# Single edits to a nanobody designed against coenzyme PQQ synthesis protein D

The target is coenzyme PQQ synthesis protein D from Chloroflexota.

Target sequence: MDENGDQRRPRHHPRTAARVFSGEAVVISPAENMVRMFNPVGSRIWELADGRRTVEEIARRLTEEYAVELAVARAEVKEFVDALAAKDLLTFDE

Starting nanobody (VHH) binder, numbered sequentially along the chain: EVQLVESGGGLVQPGGSLRLSCAASGFTIRGYYMAWFRQAPGKEREFVAESFTSGNTTYGASVVGRFTMSRDDSKNTVYLQMNSLRAEDTAVYYCAATSLANAGGDPDYWGQGTLVTVSS

Backbone model:
Amino acid sequence: MDENGDQRRPRHHPRTAARVFSGEAVVISPAENMVRMFNPVGSRIWELADGRRTVEEIARRLTEEYAVELAVARAEVKEFVDALAAKDLLTFDE
Amino acid sequence: EVQLVESGGGLVQPGGSLRLSCAASGFTIRGYYMAWFRQAPGKEREFVAESFTSGNTTYGASVVGRFTMSRDDSKNTVYLQMNSLRAEDTAVYYCAATSLANAGGDPDYWGQGTLVTVSS
């Protein structure tokens, strides 16, 4: 289990709308009347969450693209996907 | 003893600015989603803003572009910069904390609130 890390495969919920400006994403949830402002790393996690990558794979990709330790990347991706899934902005493929 | 203590509220004219602070004690905000809510007289409590430990933020549509939330984990404090204030922003503003393990759940801790009055 932990050898391969978090195997959930996040994807955008079909009813979200998003736009990325200069590496920062704005995700609108009309049903919740909320606007989410992602910093560059958060925006990248959002982009990588396409249902084809596990949380662990996203975290490892971040260590390749940013100066970040794997343990930190894992924690940030987990926080991001858990928070957004709780708000129905992300779902997970089986 | 866990406490969240809001400060910085007051009376301000429309178009003005205020900066709210929320100092946490008895726990470290590093493990929490930190948020601001507000409640106007006779209305239900309304979400204002939430900040992840990474600094990613969420805003209610009524305040986006005017309010900016930030956190300083080293000072165990969160902030809400409120610009272009309107009469509709008049409310008691509450700071809240939700454990990362309880994503999507009700906040674990609440402050007592600070009153913001925007005179029309």

All structures and effects on binding come from a computational model's predictions, and none is measured.

## 1. N56V

The edit N56V, in the binder's CDR2 loop, underperforms the starting design in silico. N56 lies against target F38, and its side chain hydrogen-bonds to the backbone of target N39. Valine has no polar group to continue that bond, which may matter in this pose. The variant cannot be placed reliably on the target, so its contacts are unknown, and the edit is dropped.

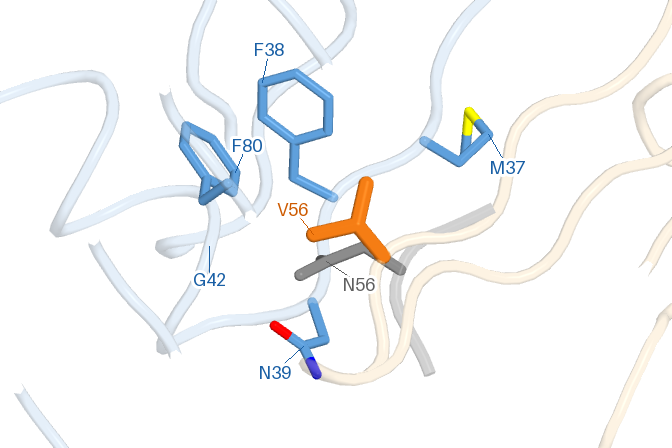
N56V, with the old side chain in gray, the new one in orange, and target M37, F38, N39, G42 and F80 in blue. The close-ups each come from a single predicted structure, whose polar contacts are dashed; only those that persist from model to model count as bonds in the text.

## 2. T57I

With T57I, also in CDR2, predicted affinity falls far below that of the starting design. T57 pairs with target M37 through a backbone-to-backbone hydrogen bond. Isoleucine keeps threonine's branched shape but is larger and lacks the hydroxyl. No dependable pose emerges, and the original backbone contact does not explain the loss. T57 stays.

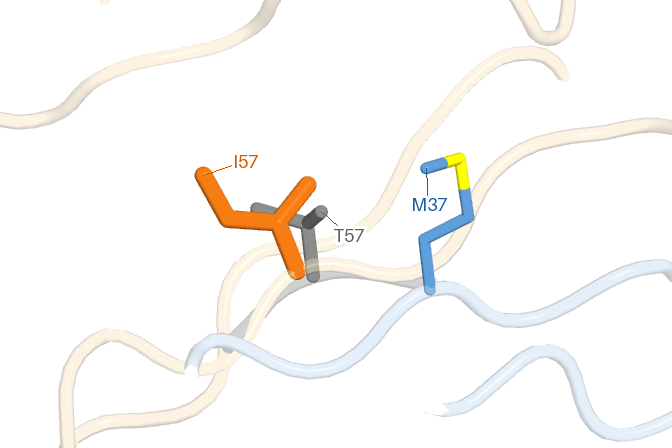
T57I, shown beside target M37.

## 3. F52L

The predicted effect of the CDR2 edit F52L is negative, leaving the starting design as the running best. F52 rests on E79, F80 and A83 of a target helix. Leucine is also hydrophobic, but may cover this surface less well than a flat aromatic ring. The variant's placement is too uncertain to confirm this.

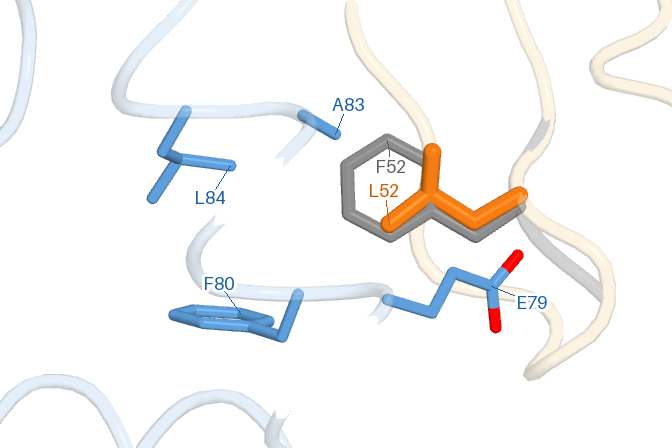
F52L, with target E79, F80, A83 and L84.

## 4. G55L

G55L, in CDR2, outperforms the starting design in silico by a wide margin and becomes the running best. G55 only grazes target N39, whereas L55 forms a backbone-to-backbone hydrogen bond with it and settles against target V41 and F80. Leucine plausibly covers a hydrophobic patch that glycine leaves open.

The pose also shifts. Binder R30 gains a salt bridge with target E79, while binder Y33 leaves E79 to contact target K87 and hydrogen-bond to the backbone of target A83. Binder F52 loses target F80, and the backbone of binder T53 loses its bond to E79. The gain may reflect this rearrangement as well as the leucine's own contacts.

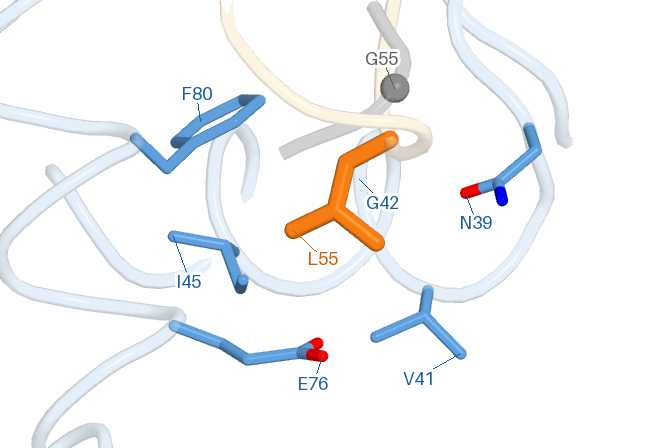
G55L, with the old binder laid onto the new pose, near target N39, V41, G42, I45, E76 and F80.

## 5. T57Y

Adding T57Y to the G55L design leaves predicted affinity about the same. Tyrosine keeps threonine's main-chain hydrogen bond with target M37, and its ring adds no contact. This position appears to engage the target strand mainly through its backbone. The edit is not carried forward.

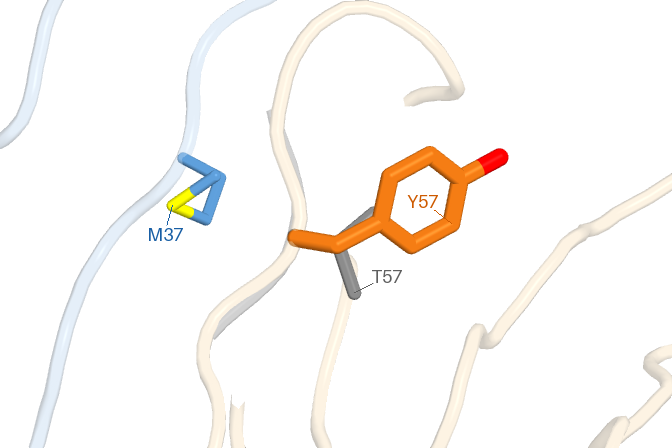
T57Y, shown next to target M37.

## 6. E50Q

Predicted affinity is much lower with the CDR2 edit E50Q, so the running best is unchanged. E50 forms a salt bridge with target K87. Glutamine has nearly the same size but no charge, and the variant has no well-defined pose. This suggests that the negative charge opposite the lysine helps to position the binder.

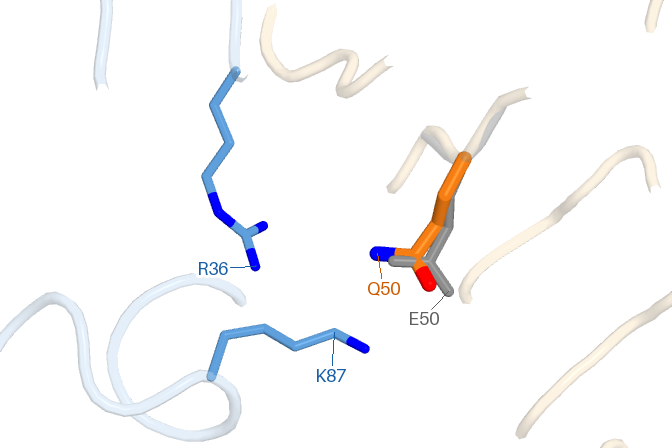
E50Q, with the variant laid onto the earlier design's pose, beside target R36 and K87.

## 7. F52M

F52M strongly underperforms the running best in silico and is discarded. In the current pose, F52 lies across target E79 and A83, while methionine retains only A83. As with leucine, hydrophobicity alone seems insufficient. A flexible chain may be a poor substitute for a rigid ring against the nonpolar part of the glutamate.

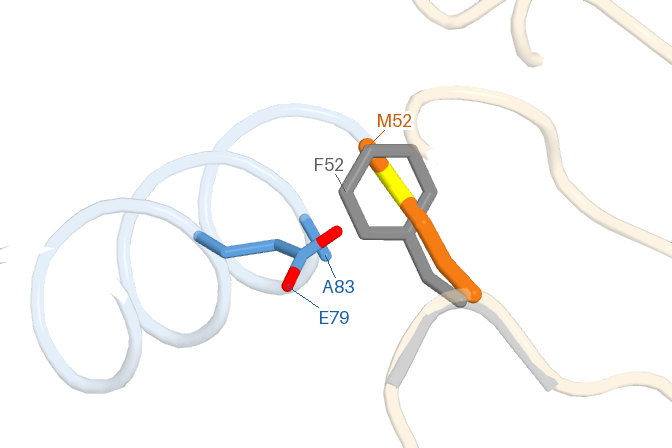
F52M, with target E79 and A83.

## 8. Y33H

The CDR1 edit Y33H has a large negative predicted effect relative to the running best. Y33 contacts target A83 and K87 and hydrogen-bonds to the A83 backbone. Histidine is shorter and may neither reach as far as the tyrosine hydroxyl nor cover as much of the helix. Its own contacts cannot be assigned with confidence, and Y33 is retained.

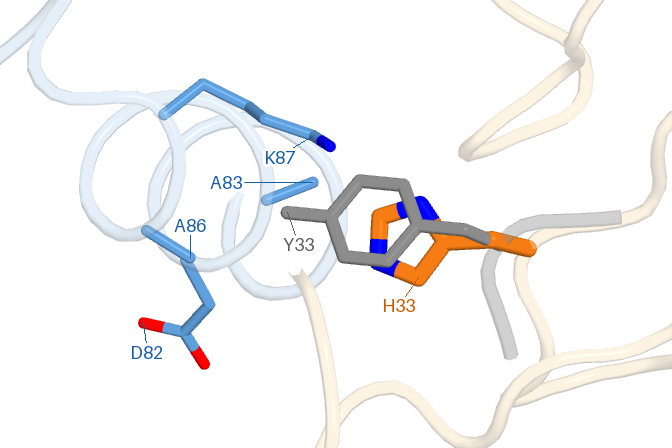
Y33H, near target D82, A83, A86 and K87.

## 9. T57W

With T57W, predicted affinity is lower than for the running best, and the edit is set aside. Like threonine and tyrosine, tryptophan maintains the backbone pairing with target M37. Its large ring finds no additional partner, and the unchanged contacts do not account for the decline.

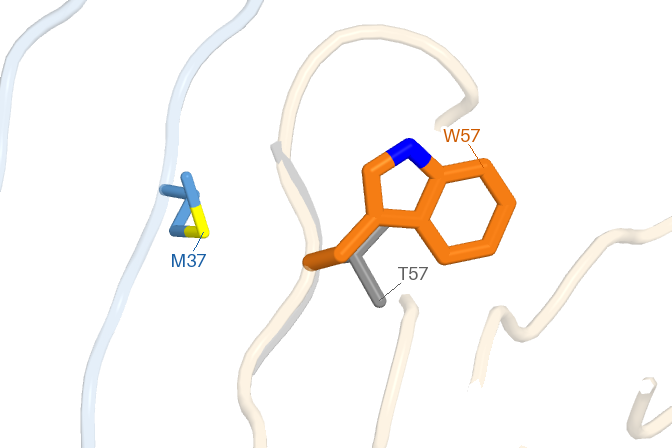
T57W, alongside target M37.

## 10. T58Y

Predicted affinity falls sharply when T58Y is introduced into CDR2 of the running best. T58 sits against M34 and R36 on the target strand and hydrogen-bonds to R36. Tyrosine also carries a hydroxyl, but at the end of a bulky ring that probably does not fit the same space. The model gives no trustworthy pose, and threonine stays.

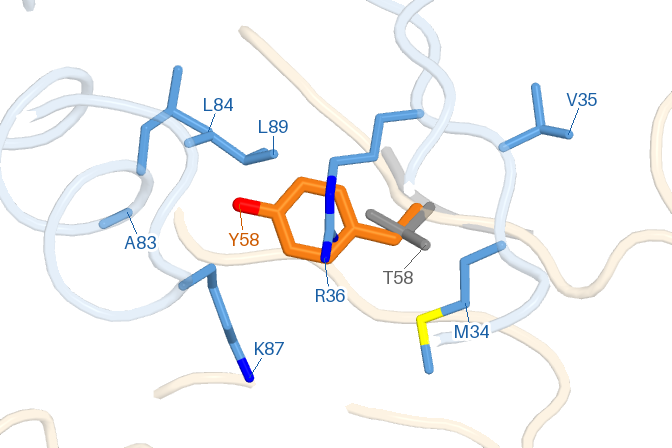
T58Y, among target M34, V35, R36, A83, L84, K87 and L89.

## 11. Y59H

Y59H, the next position along CDR2, underperforms the running best in silico and is not kept. The backbone hydrogen bond with target V35 survives, but histidine loses the contact that tyrosine makes with target M37. Aromatic rings often associate favorably with methionine, and the smaller, more polar histidine appears less suited to that role here.

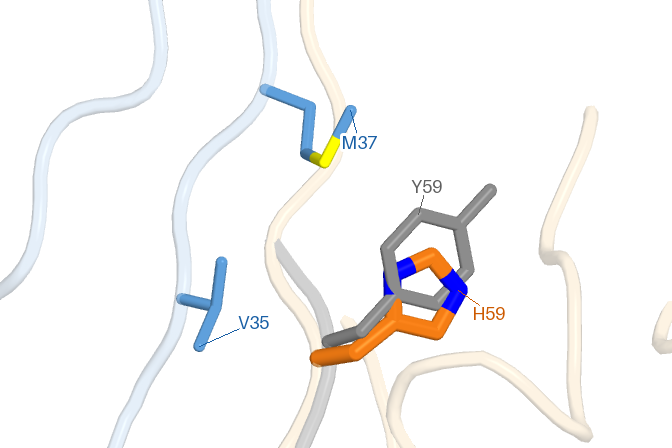
Y59H, with target V35 and M37.

## 12. F52I

The predicted effect of F52I is strongly negative, and the running best keeps its phenylalanine. Isoleucine, like methionine, still touches target A83 but gives up target E79. All three nonaromatic replacements lower predicted affinity, which points to a need for the ring's shape or reach along this helix.

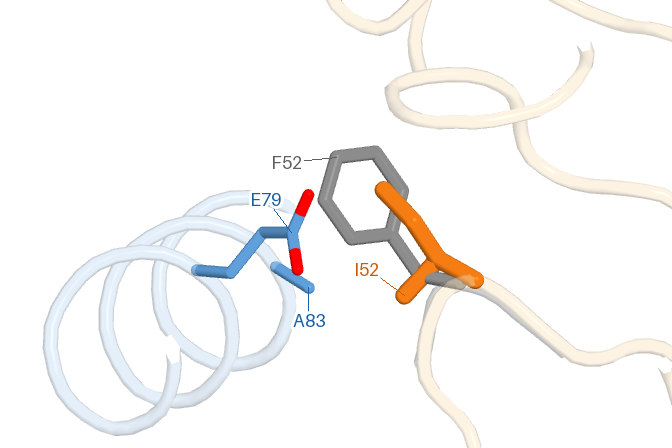
F52I, beside target E79 and A83.

## 13. S54G

For the CDR2 edit S54G, predicted affinity is far lower than for the running best. S54 hydrogen-bonds to target N39 through its backbone, which glycine could in principle also do, so this contact does not explain the result. The variant has no reliable pose. One possibility is that glycine makes the loop too flexible next to binder L55. Serine is retained.

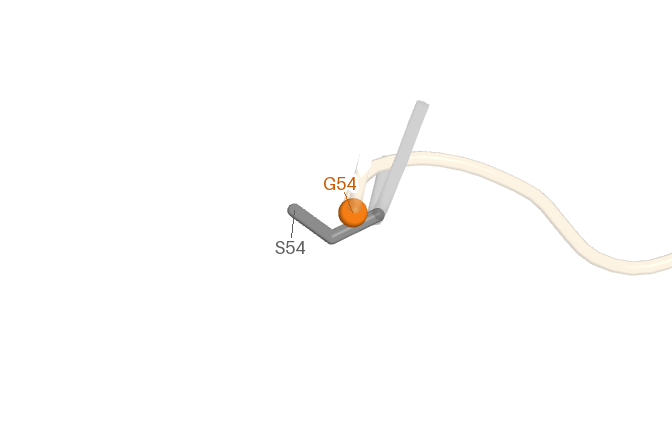
S54G, with no target residue close enough to be drawn.

## 14. N56V

N56V, now made on the G55L design, has a positive predicted effect, and G55L/N56V becomes the running best. Both asparagine and valine lie against target F38 and F80, and a nonpolar side chain plausibly suits these rings better than an amide. Elsewhere, binder V64 gains contact with target M37, and binder T53 loses contact with target E79.

The same edit underperforms in silico in trial 1, where the N56 side chain bonds to the backbone of target N39. That bond is already absent in the G55L pose, so valine probably has less to sacrifice. An edit's value can depend on the pose in which it is made.

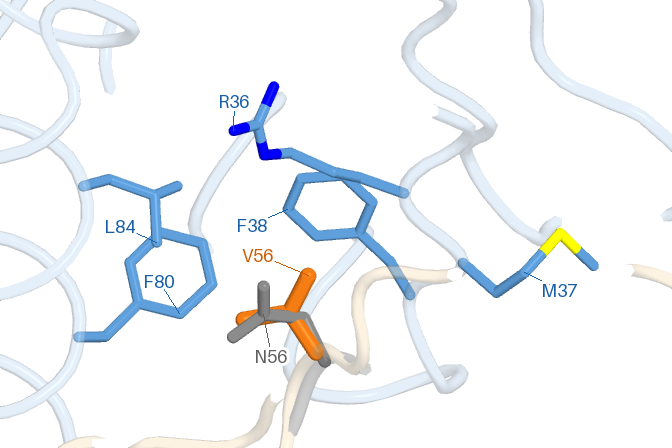
N56V, among target R36, M37, F38, F80 and L84.

## 15. L100Y

In CDR3, L100Y greatly underperforms G55L/N56V in silico and is rejected. L100 rests on target D82, whereas tyrosine contacts target E79 and A83 and hydrogen-bonds to E79. Binder F52 and T53 pick up target L84 and E79, respectively, while binder V64 loses target M37. These contacts do not readily explain so large a drop, although tyrosine may disturb a part of the helix that binder R30, Y33 and F52 already cover.

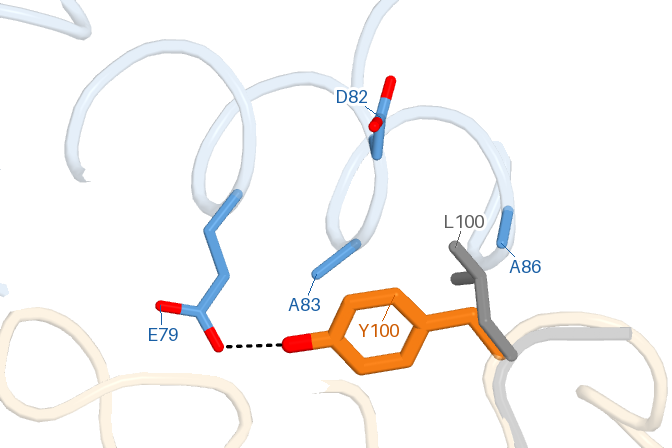
L100Y, with target E79, D82, A83 and A86.

## 16. S54N

S54N is roughly neutral in its predicted effect, and the running best stands. In this design S54 only brushes target N39, while N54 hydrogen-bonds to it through the binder backbone. Restoring that bond brings no evident benefit. Taken with S54G, this suggests that having a side chain here matters more than the choice between serine and asparagine.

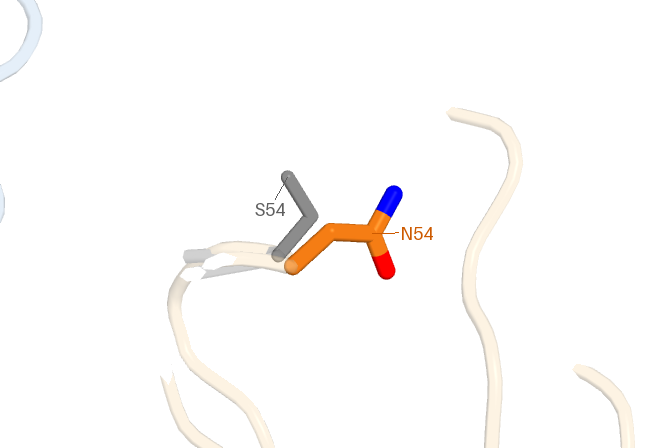
S54N, with no target residue near enough to appear.

## 17. T57D

Predicted affinity falls relative to the running best with T57D, and the edit is not adopted. Aspartate preserves the backbone pairing with target M37, and binder S54 regains its backbone bond to target N39. The contacts therefore offer no reason for the loss. None of the four replacements at this position outperforms threonine in silico.

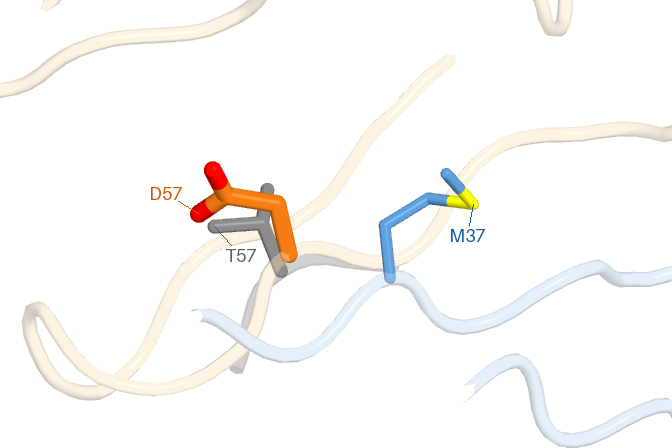
T57D, shown with target M37.

## Final design and target preferences

The best design overall is G55L/N56V. Its predicted affinity is far higher than that of the starting design, and its interface is modelled with confidence.

Final sequence: EVQLVESGGGLVQPGGSLRLSCAASGFTIRGYYMAWFRQAPGKEREFVAESFTSLVTTYGASVVGRFTMSRDDSKNTVYLQMNSLRAEDTAVYYCAATSLANAGGDPDYWGQGTLVTVSS

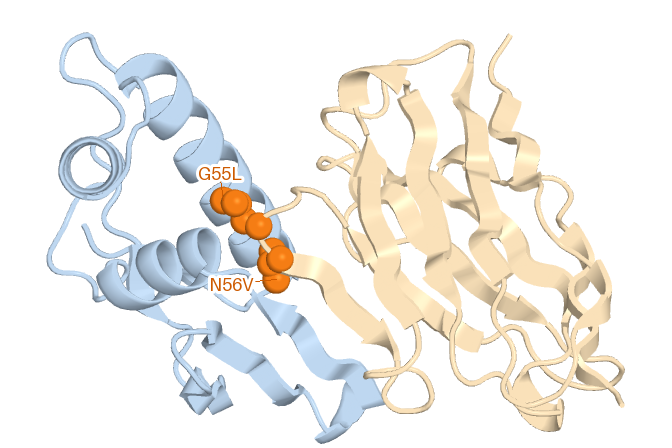
The whole final complex, with the target in pale blue, the binder in pale orange and the G55L/N56V side chains as orange spheres.

The predictions favor a binder that pairs its backbone with the target strand and the loop that follows it. Binder A61, Y59, T57 and L55 bond to target N33, V35, M37 and N39, respectively. Along this stretch, the preferred binder side chains are threonine at 57, a compact, hydrogen-bonding threonine at 58 against target M34 and R36, and tyrosine at 59 over target M37. Binder framework residues F47 and V64 add hydrophobic contacts to the strand, although no trial tests them.

The predicted gains come from nonpolar side chains around target F80. Leucine at binder position 55 also reaches target V41, and, once it is present, valine at 56 is favored against target F38. On the target helix from E79 to K87, the predictions favor the aromatic rings of binder Y33 and F52 and a negative charge at binder position 50 opposite K87. Binder R30 pairs with target E79, and binder L100 covers target D82.

The predictions argue against nonaromatic replacements for binder F52, histidine at 33 or 59, loss of the charge at 50, glycine at 54, tyrosine at 58 or 100, and isoleucine, tryptophan or aspartate at 57.